Interviewer: The target is the hydrogen peroxide-inducible activator from Bacillota: MEIYQLKYVLTVAKHQNFSRAAAEVCVTPSSLSQQIKKLEDELGIILFGRTTRSVHLTPAGIEFVENAKKIMQNIDGINTAMQKYVIGESGQIFIGNTPALGAYSITSLIAEFQKTYPKISLDFHEAECFDLYPLLYSGKIDVAFLTAFNKYKPGKIPLESYPLVNDEIVLITSTSHPFAARGAIDLREAAQEMFICFSRASGLFLDTLEACKRAGFEPKFGYNTQYTDTCLGLVAEGMGIAMLSARTIMAAPRKNIAIVRFTPKALRTLSVVFQKKRPSPVLSNFKNFFIHWIRDCRRPPLGQPESSLP

The starting design is a 64-residue minibinder: MTIEEEFSHDIDLYVLGELADAFIKFFGGYTRANIDRAIDILAEAFGPDYADHLERVREFFYRQ

Computed backbone of the complex, before any changes:
């Protein structure tokens, strides 16, 4: 039994599709299928049942996947432990981030990295999403945490992007607004409402424009602000409605503000973004830490979706 | 006139306008040389399908 066979099984289980799994692990579908069949023959069991249209785990496959995940975590633990003996245990990383980073609990993940690499200095540079691109392009920052640009990554920009955290964009209204009693609306119902937006450089302004365009209308903007507290105050007084991150508003609920979900849903993703050039040893350790966390640790347990909010 | 006022009707124009503005500021100000440099970077990154968008963004910044 080989480590790459464990990874193949986990990837097929993830996609429930041999062709998609093969693409992820950079092999042909026939090669992937042969390696899994070889593993099944060695074990004397069937891990996947399939028809012409579906792939599913057998009961043995489910137990195999649970144990394979633990094995892969222990392998990553060896790699992490060995990094302190590799060149790149000391130095400096310049991190660019948006003001909203704390709402995504990414600071806890960065703290775990610091425990593994206590001699690496982390420098944070806070800026709006659009302003982080020249800093990253020039090398003034080594890595960025971004939300607004994920949708506009043509293949010619020399950047690598790795999704970390999903979030939902919601409407906020006064508790007196007719939408407040609805809990959820079709966003087209808001076409005649006055919207309060954040500054033009804000990722929330872009999210608002995209959501309203998908619903078939252009929003009417009455007020601009750079501050969440000002936005919440105007909304509470009935001066307009706004879009906000569900993570942000639920972390600090307000008495006179109602949260209103809408269709079609507007999702945002916080990503970690690097240049497509060879990283320094220090940056390589940082990048590998996040890649391993995304692939092996980030996956929710069965029945607990990543972006589920109360 | 702001980028929001000029371009909010077209998501691609808005995004390219904000990216151009960020690069122009990073290069040190709104000179024609810096505007052209920012547009050239974006043209290389986004390709010829966005050439008309980028010329509209260039003209917007020239008027400022």
């Amino acid at each position: 039994m080989e480590i790459y066979q464990l990874k193949y099984v986990l990837t097929v289980a993830k996609h429930q599709n041999f062709s998609r799994a093969a693409a992820e692990v950079c092999v042909t579908p026939s090669s992937l299928s042969q390696q899994i069949k070889k593993l099944e023959d060695e074990l004397g069991i069937i891990l996947f049942g399939r028809t012409t249209r579906s792939v599913h785990l057998t009961p043995a496959g489910i137990e195999f996947v649970e144990n394979a995940k633990k094995i892969m975590q222990n392998i990553d633990g060896i790699n992490t432990a060995m990094q302190k003996y590799v060149i790149g245990e000391s130095g400096q990383i310049f991190i660019g981030n948006t003001p909203a980073l704390g709402a995504y609990s990414i600071t806890s993940l960065i703290a775990e990295f610091q425990k593994t690499y206590p001699k690496i200095s982390l420098d944070f540079h806070e800026a709006e999403c659009f302003d982080l691109y020249p800093l990253l392009y020039s090398g003034k920052i080594d890595v960025a945490f971004l939300t607004a640009f994920n949708k506009y990554k043509p293949g010619k920009i020399p950047l690598e992007s790795y999704p970390l955290v999903n979030d939902e964009i919601v409407l906020i209204t006064s508790t007196s607004h007719p939408f407040a009693a609805r809990g959820a609306i079709d966003l087209r119902e808001a076409a005649q409402e006055m919207f309060i937006c954040f500054s033009r450089a804000s990722g929330l302004f872009l999210d608002t424009l995209e959501a309203c365009k998908r619903a078939g209308f252009e929003p009417k903007f009455g007020y601009n602000t750079q501050y969440t507290d000002t936005c919440l105050g105007l909304v509470a007084e009935g001066m307009g409605i706004a879009m906000l991150s569900a993570r942000t508003i639920m972390a600090a609920p307000r008495k006179n503000i109602a949260i209103v979900r809408f269709t079609p849903k507007a999702l945002r993703t916080l990503s970690v973004v690097f240049q497509k050039k060879r990283p320094s040893p220090v940056l390589s350790n940082f990048k590998n830490f996040f890649i391993h966390w995304i692939r092996d640790c980030r996956r929710p347990p069965l029945g607990q979706p990543e972006s589920s909010l109360p | 006139m702001t980028i929001e006022e000029e371009f909010s009707h077209d998501i691609d124009l808005y995004v390219l306008g904000e990216l151009a503005d960020a690069f122009i500021k990073f290069f040190g100000g709104y000179t024609r040389a810096n505007i052209d440099r920012a547009i050239d970077i974006l043209a290389e990154a986004f390709g010829p399908d966005y050439a008309d968008h980028l010329e509209r963004v260039r003209e917007f910044f020239y008027r400022q």

Designer: All structures and effects on binding described here come from a prediction model, not from laboratory measurement.

Interviewer: What does V15I/E18D do to the binder?

Designer: Predicted affinity falls sharply. In the starting design, V15 sits against the target's F130, Y152 and L206, and E18 also leans on F130. With both mutations, the model finds no reliable binding pose. Isoleucine adds bulk and aspartate shortens the reach, but this design cannot separate their effects.

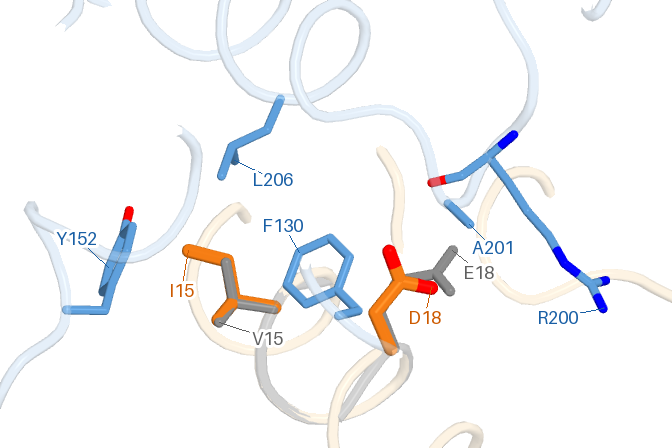
V15I/E18D overlaid on the starting pose, with old side chains in gray, new ones in orange and target residues, including F130, Y152 and L206, in blue. Throughout, dashed lines are the polar contacts of just the one model drawn; only those that persist from model to model count as bonds in the text.

Interviewer: And E18D alone?

Designer: It too is predicted to impair binding severely, again leaving the pose uncertain. The charge is unchanged, so the likely cause is the shorter chain reaching the target's F130 less well, or aspartate's poorer fit in a helix. E18D is enough for a large loss, and the effect of V15I remains unknown.

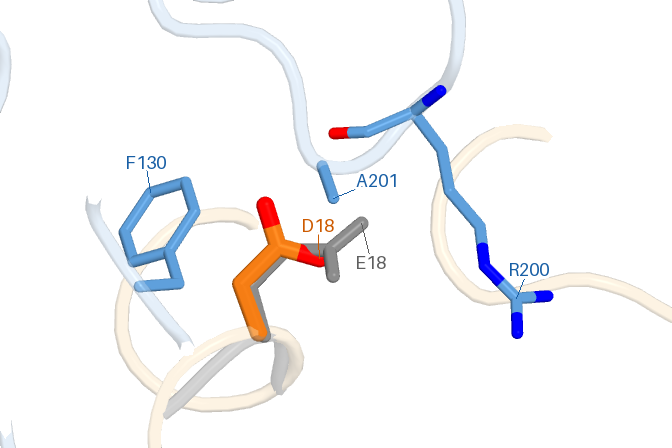
E18D overlaid on the starting pose, beside target residues F130, R200 and A201.

Interviewer: What about F23S, further along the binder's second helix?

Designer: Predicted affinity decreases steeply. F23 rests against Y133, P134 and Y137 on a target helix, and with serine the binder has no dependable placement. A small polar group probably cannot cover that patch of rings.

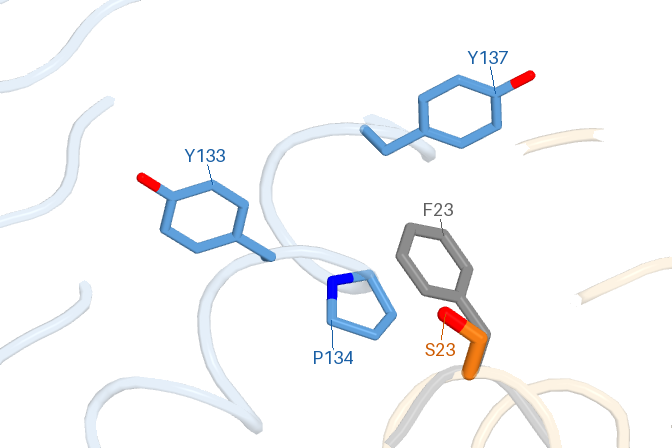
F23S overlaid on the starting pose, with target residues Y133, P134 and Y137.

Interviewer: How does F23V fare?

Designer: There is another large fall in predicted affinity, and no trustworthy pose. Valine is hydrophobic, but it is short and branches near the backbone, so it seems unable to span the target's Y133, P134 and Y137.

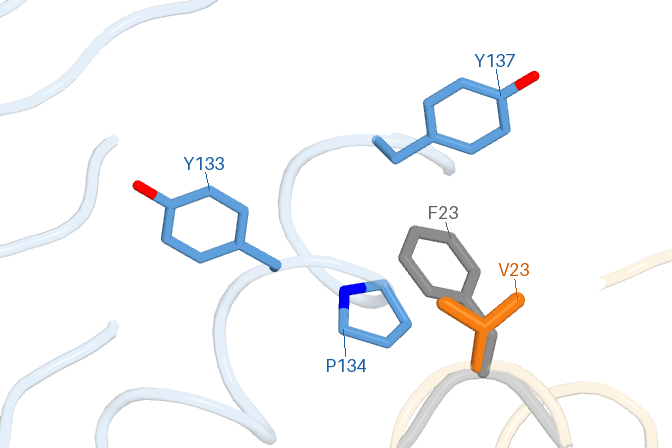
F23V placed on the starting pose, facing target residues Y133, P134 and Y137.

Interviewer: What happens with I11Q?

Designer: Predicted affinity falls. I11, early in the second helix, touches the target's Y152, L209 and E210, whereas glutamine keeps only E210. A backbone hydrogen bond appears between the binder's A45 and the target's K156, but apparently does not make up for the lost hydrophobic packing.

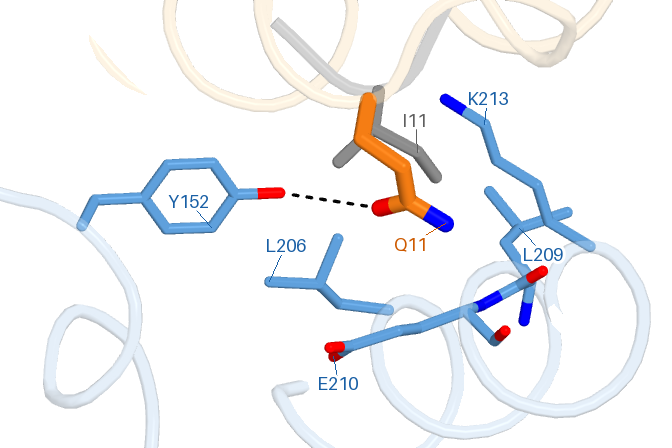
I11Q among target residues Y152, L206, L209, E210 and K213.

Interviewer: And I11D, at the same position?

Designer: This mutation is predicted to impair binding greatly, and the complex can no longer be modelled with confidence. Aspartate removes the nonpolar surface that meets the target's Y152 and L209, and would bring a negative charge near its E210. That may explain why it does worse than glutamine.

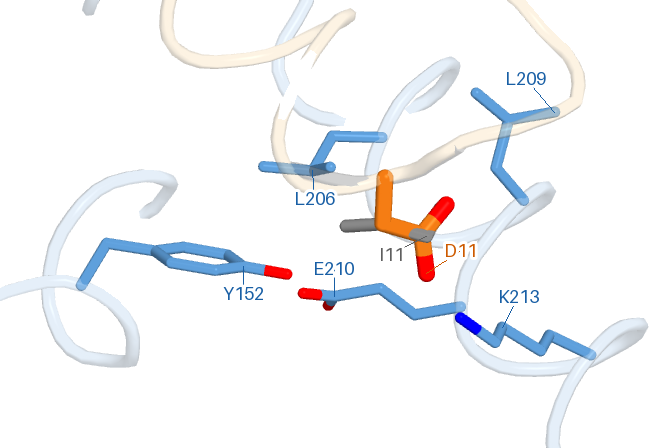
I11D overlaid on the starting pose, near target residues Y152, L209 and E210.

Interviewer: Back at position 23, what does F23L give?

Designer: A steep decrease in predicted affinity, with no reliable pose. Leucine is hydrophobic and suits helices, yet it fares like serine and valine. Together they suggest that the target's Y133, P134 and Y137 need the broad, flat face of an aromatic ring.

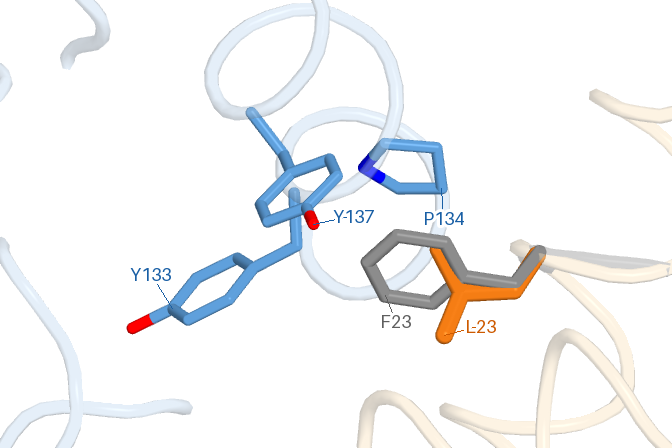
F23L placed on the starting pose, next to target residues Y133, P134 and Y137.

Interviewer: What is the effect of K25R?

Designer: Predicted affinity rises, and this design replaces the starting one as the current lead. Lysine and arginine both form a salt bridge from the second helix to the target's D131, so the contacts alone do not explain the gain. Arginine's flat guanidinium group may pair with the carboxylate in a better geometry.

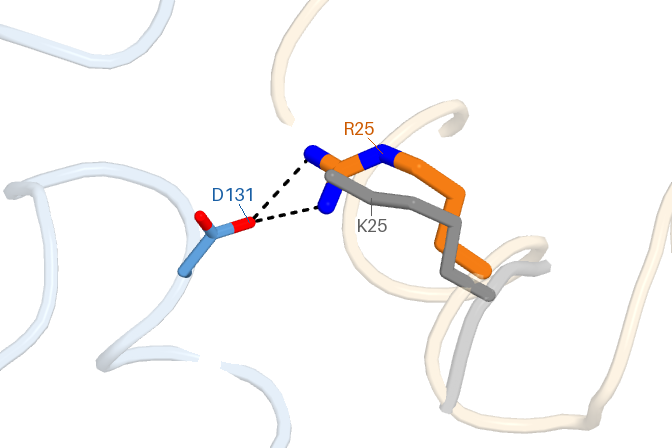
K25R beside target residue D131.

Interviewer: On that background, how does L19D/F46H do?

Designer: Predicted affinity falls a long way. In the current lead, L19 nestles among the target's F130, Y133, F149 and I157, while F46, on the binder's third helix, lies against the target's K156 and I157. The double mutant has no convincing pose. Burying aspartate among hydrophobic groups is probably costly, although the more polar histidine could contribute too.

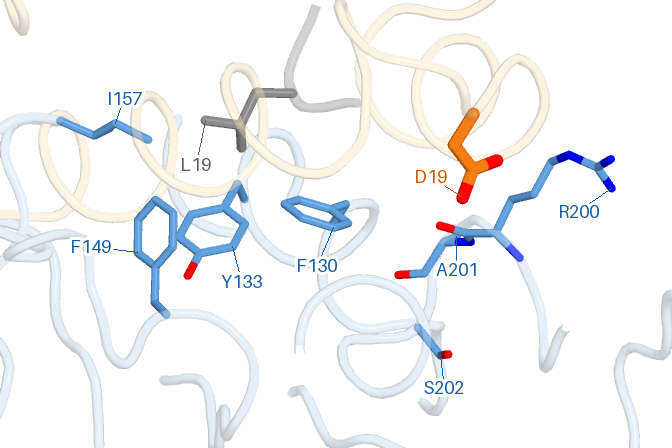
L19D overlaid on the earlier design's pose, with target residues including F130, Y133, F149 and I157.

Interviewer: What about D12N?

Designer: It is predicted to impair binding. The binder's D12 hydrogen-bonds to Y152 in a target loop, but asparagine makes no lasting contact. The binder's E4 also loses its packing against the target's R200, and I11 its contact with the target's L206. The charged carboxylate may be the better hydrogen-bond acceptor, helping to seat this end of the binder.

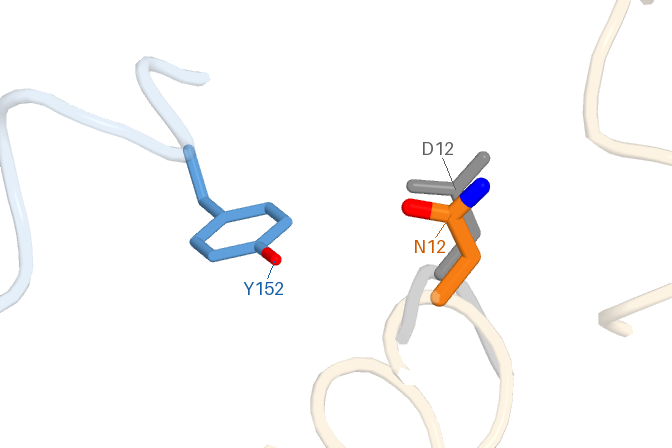
D12N beside target residue Y152.

Interviewer: What comes of Y14L/F23L?

Designer: Predicted affinity decreases sharply, and the binder's placement becomes uncertain. In the current lead, Y14 contacts the target's F130, F205, L206 and L209 and hydrogen-bonds to the backbone of R200, which a leucine side chain cannot do. F23 covers the target's Y133, P134 and Y137. Since F23L alone causes a large loss in the starting design, this says little about Y14L.

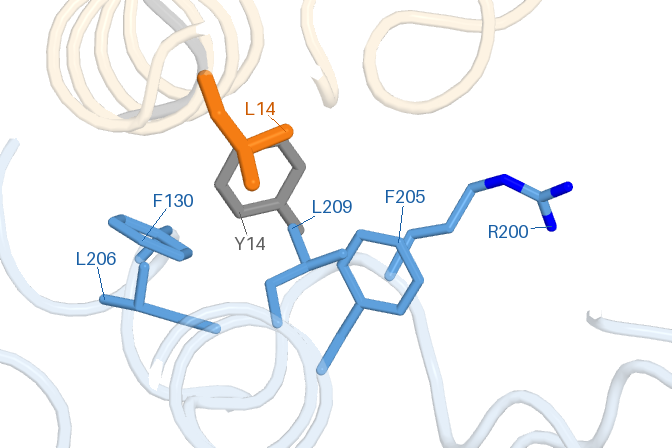
Y14L overlaid on the earlier design's pose, with target residues F130, R200, F205, L206 and L209.

Interviewer: And F26I?

Designer: That mutation is predicted to impair binding severely. F26, late in the second helix, spreads across the target's P134, L135, S138 and K140, and isoleucine yields no dependable pose. Its shorter, branched side chain probably cannot cover the same surface.

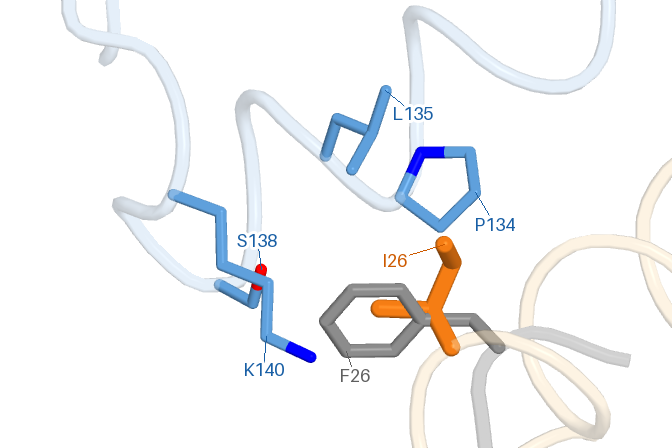
F26I with target residues P134, L135, S138 and K140.

Interviewer: How does E18Q turn out?

Designer: Predicted affinity increases, so the current lead now carries E18Q/K25R. Glutamate touches the target's F130 and R200, and glutamine keeps only F130, so no added contact accounts for the gain. Unlike aspartate, glutamine preserves the side chain's length, and a neutral amide may be easier to tuck beside an aromatic ring than a charge.

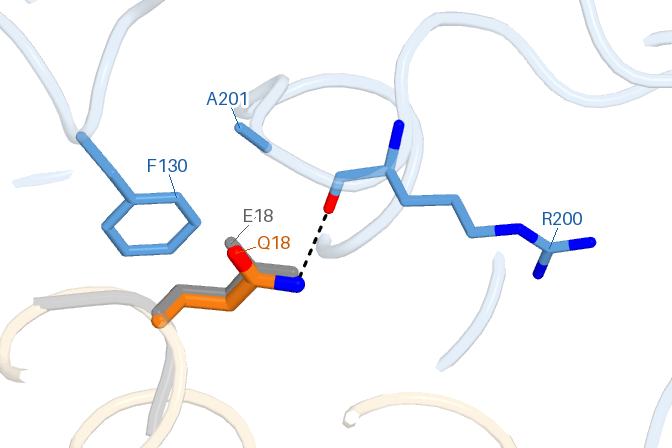
E18Q near target residues F130, R200 and A201.

Interviewer: What does E4Y/S8G do?

Designer: It is predicted to improve binding, and both mutations join the current lead. On the binder's first helix, E4 meets the target's R200 and F205, while tyrosine keeps those and also reaches L209 and F221. In the following binder loop, S8 rests on the target's L209, whereas glycine only grazes L209 and K213. The ring's wider hydrophobic contact is a plausible cause, but glycine may also ease the turn, and neither mutation appears alone.

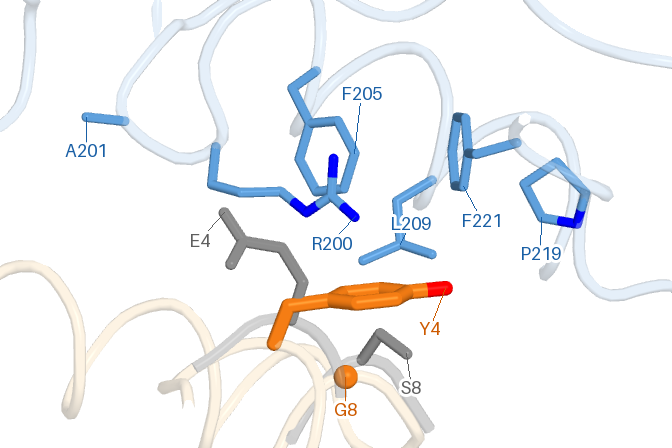
E4Y/S8G with target residues including R200, F205, L209 and F221.

Interviewer: And G8L/L19W?

Designer: Predicted affinity falls steeply. Leucine at position 8 settles against the target's L209, which glycine only brushes. Tryptophan keeps L19's contacts with the target's F130 and Y133 and adds F149. The contacts therefore do not explain the loss. Tryptophan may crowd the interface, or leucine may strain the loop.

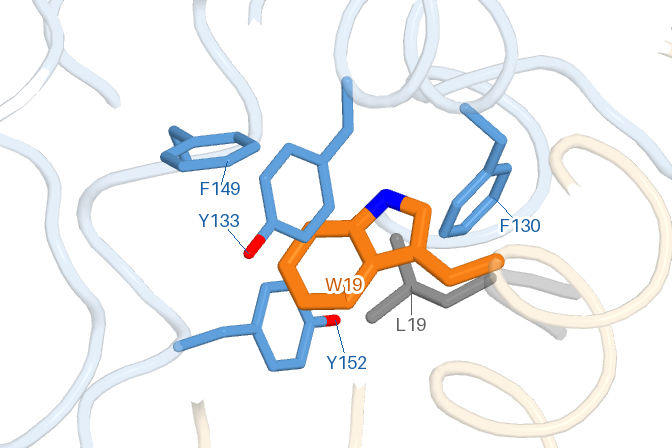
L19W among target residues F130, Y133, F149 and Y152.

Interviewer: What happens with Y14G?

Designer: Predicted affinity decreases. Glycine gives up the tyrosine's packing against the target's F205, L206 and L209 and its hydrogen bond to the R200 backbone. The binder's Q18 picks up a bond to that backbone, but the backbone of its H9 loses one to the target's K213. A substitute hydrogen bond seems not to replace the ring, and glycine may also loosen the helix.

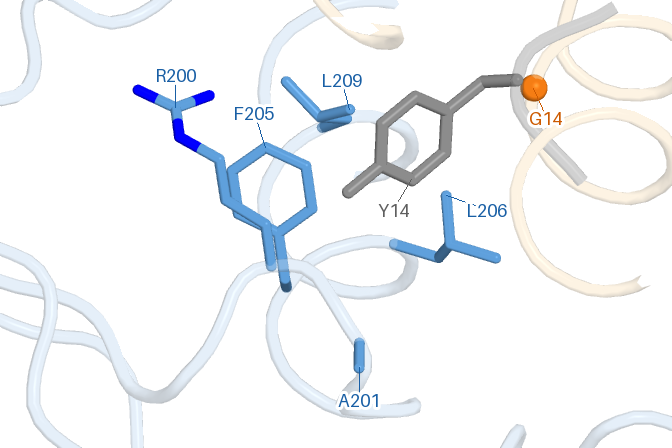
Y14G with target residues including R200, F205, L206 and L209.

Interviewer: What about Y4F?

Designer: Predicted affinity is essentially unchanged, and the current lead keeps tyrosine. Phenylalanine touches the same target residues, R200, F205, L209 and F221, which suggests that the hydroxyl is dispensable. The binder's Q18 gains a hydrogen bond to the target's R200 backbone, with no evident net benefit.

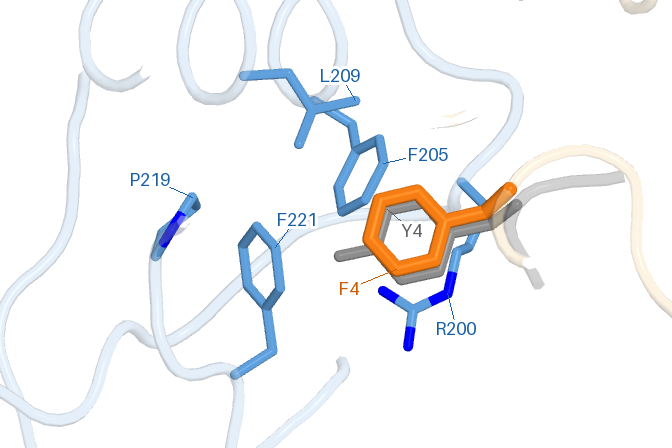
Y4F with target residues R200, F205, L209, P219 and F221.

Interviewer: Which design is best overall?

Designer: The one carrying E4Y/S8G/E18Q/K25R, which has a confidently modelled interface and a predicted affinity far above that of the starting design: MTIYEEFGHDIDLYVLGQLADAFIRFFGGYTRANIDRAIDILAEAFGPDYADHLERVREFFYRQ

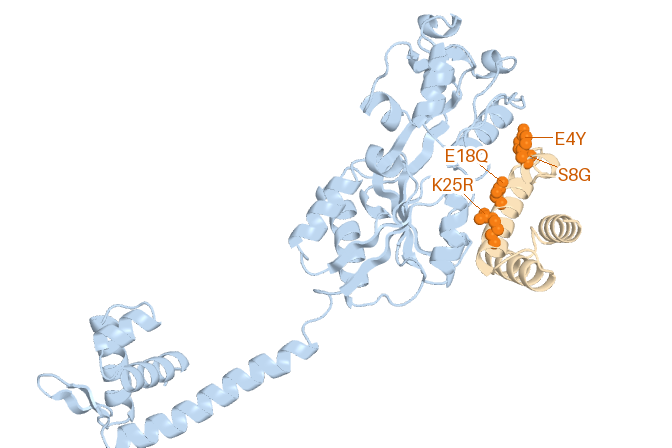
The whole final complex, with the target in pale blue, the binder in pale orange and the side chains changed by E4Y/S8G/E18Q/K25R as orange spheres.

Interviewer: So what does this target want from a binder?

Designer: The predictions favor an interface carried mainly by the binder's second helix. It needs phenylalanines at 23 and 26 around the target's P134, leucine at 19 against the target's F130 and Y133, and isoleucine at 11 and tyrosine at 14 along the target helix bearing L209. Among polar residues, they favor aspartate at 12 for the target's Y152, glutamine at 18 beside its F130, and arginine at 25 for its D131. An aromatic ring at binder position 4, paired with glycine at 8, extends the interface to the target's F221, and tyrosine or phenylalanine serves about equally.

They argue against smaller, nonaromatic side chains at 23 and 26, polar ones at 11, aspartate at 18, asparagine at 12 and stripping the ring from 14. L19D/F46H and G8L/L19W are also pairs to avoid, and the second shows that extra contacts need not raise predicted affinity.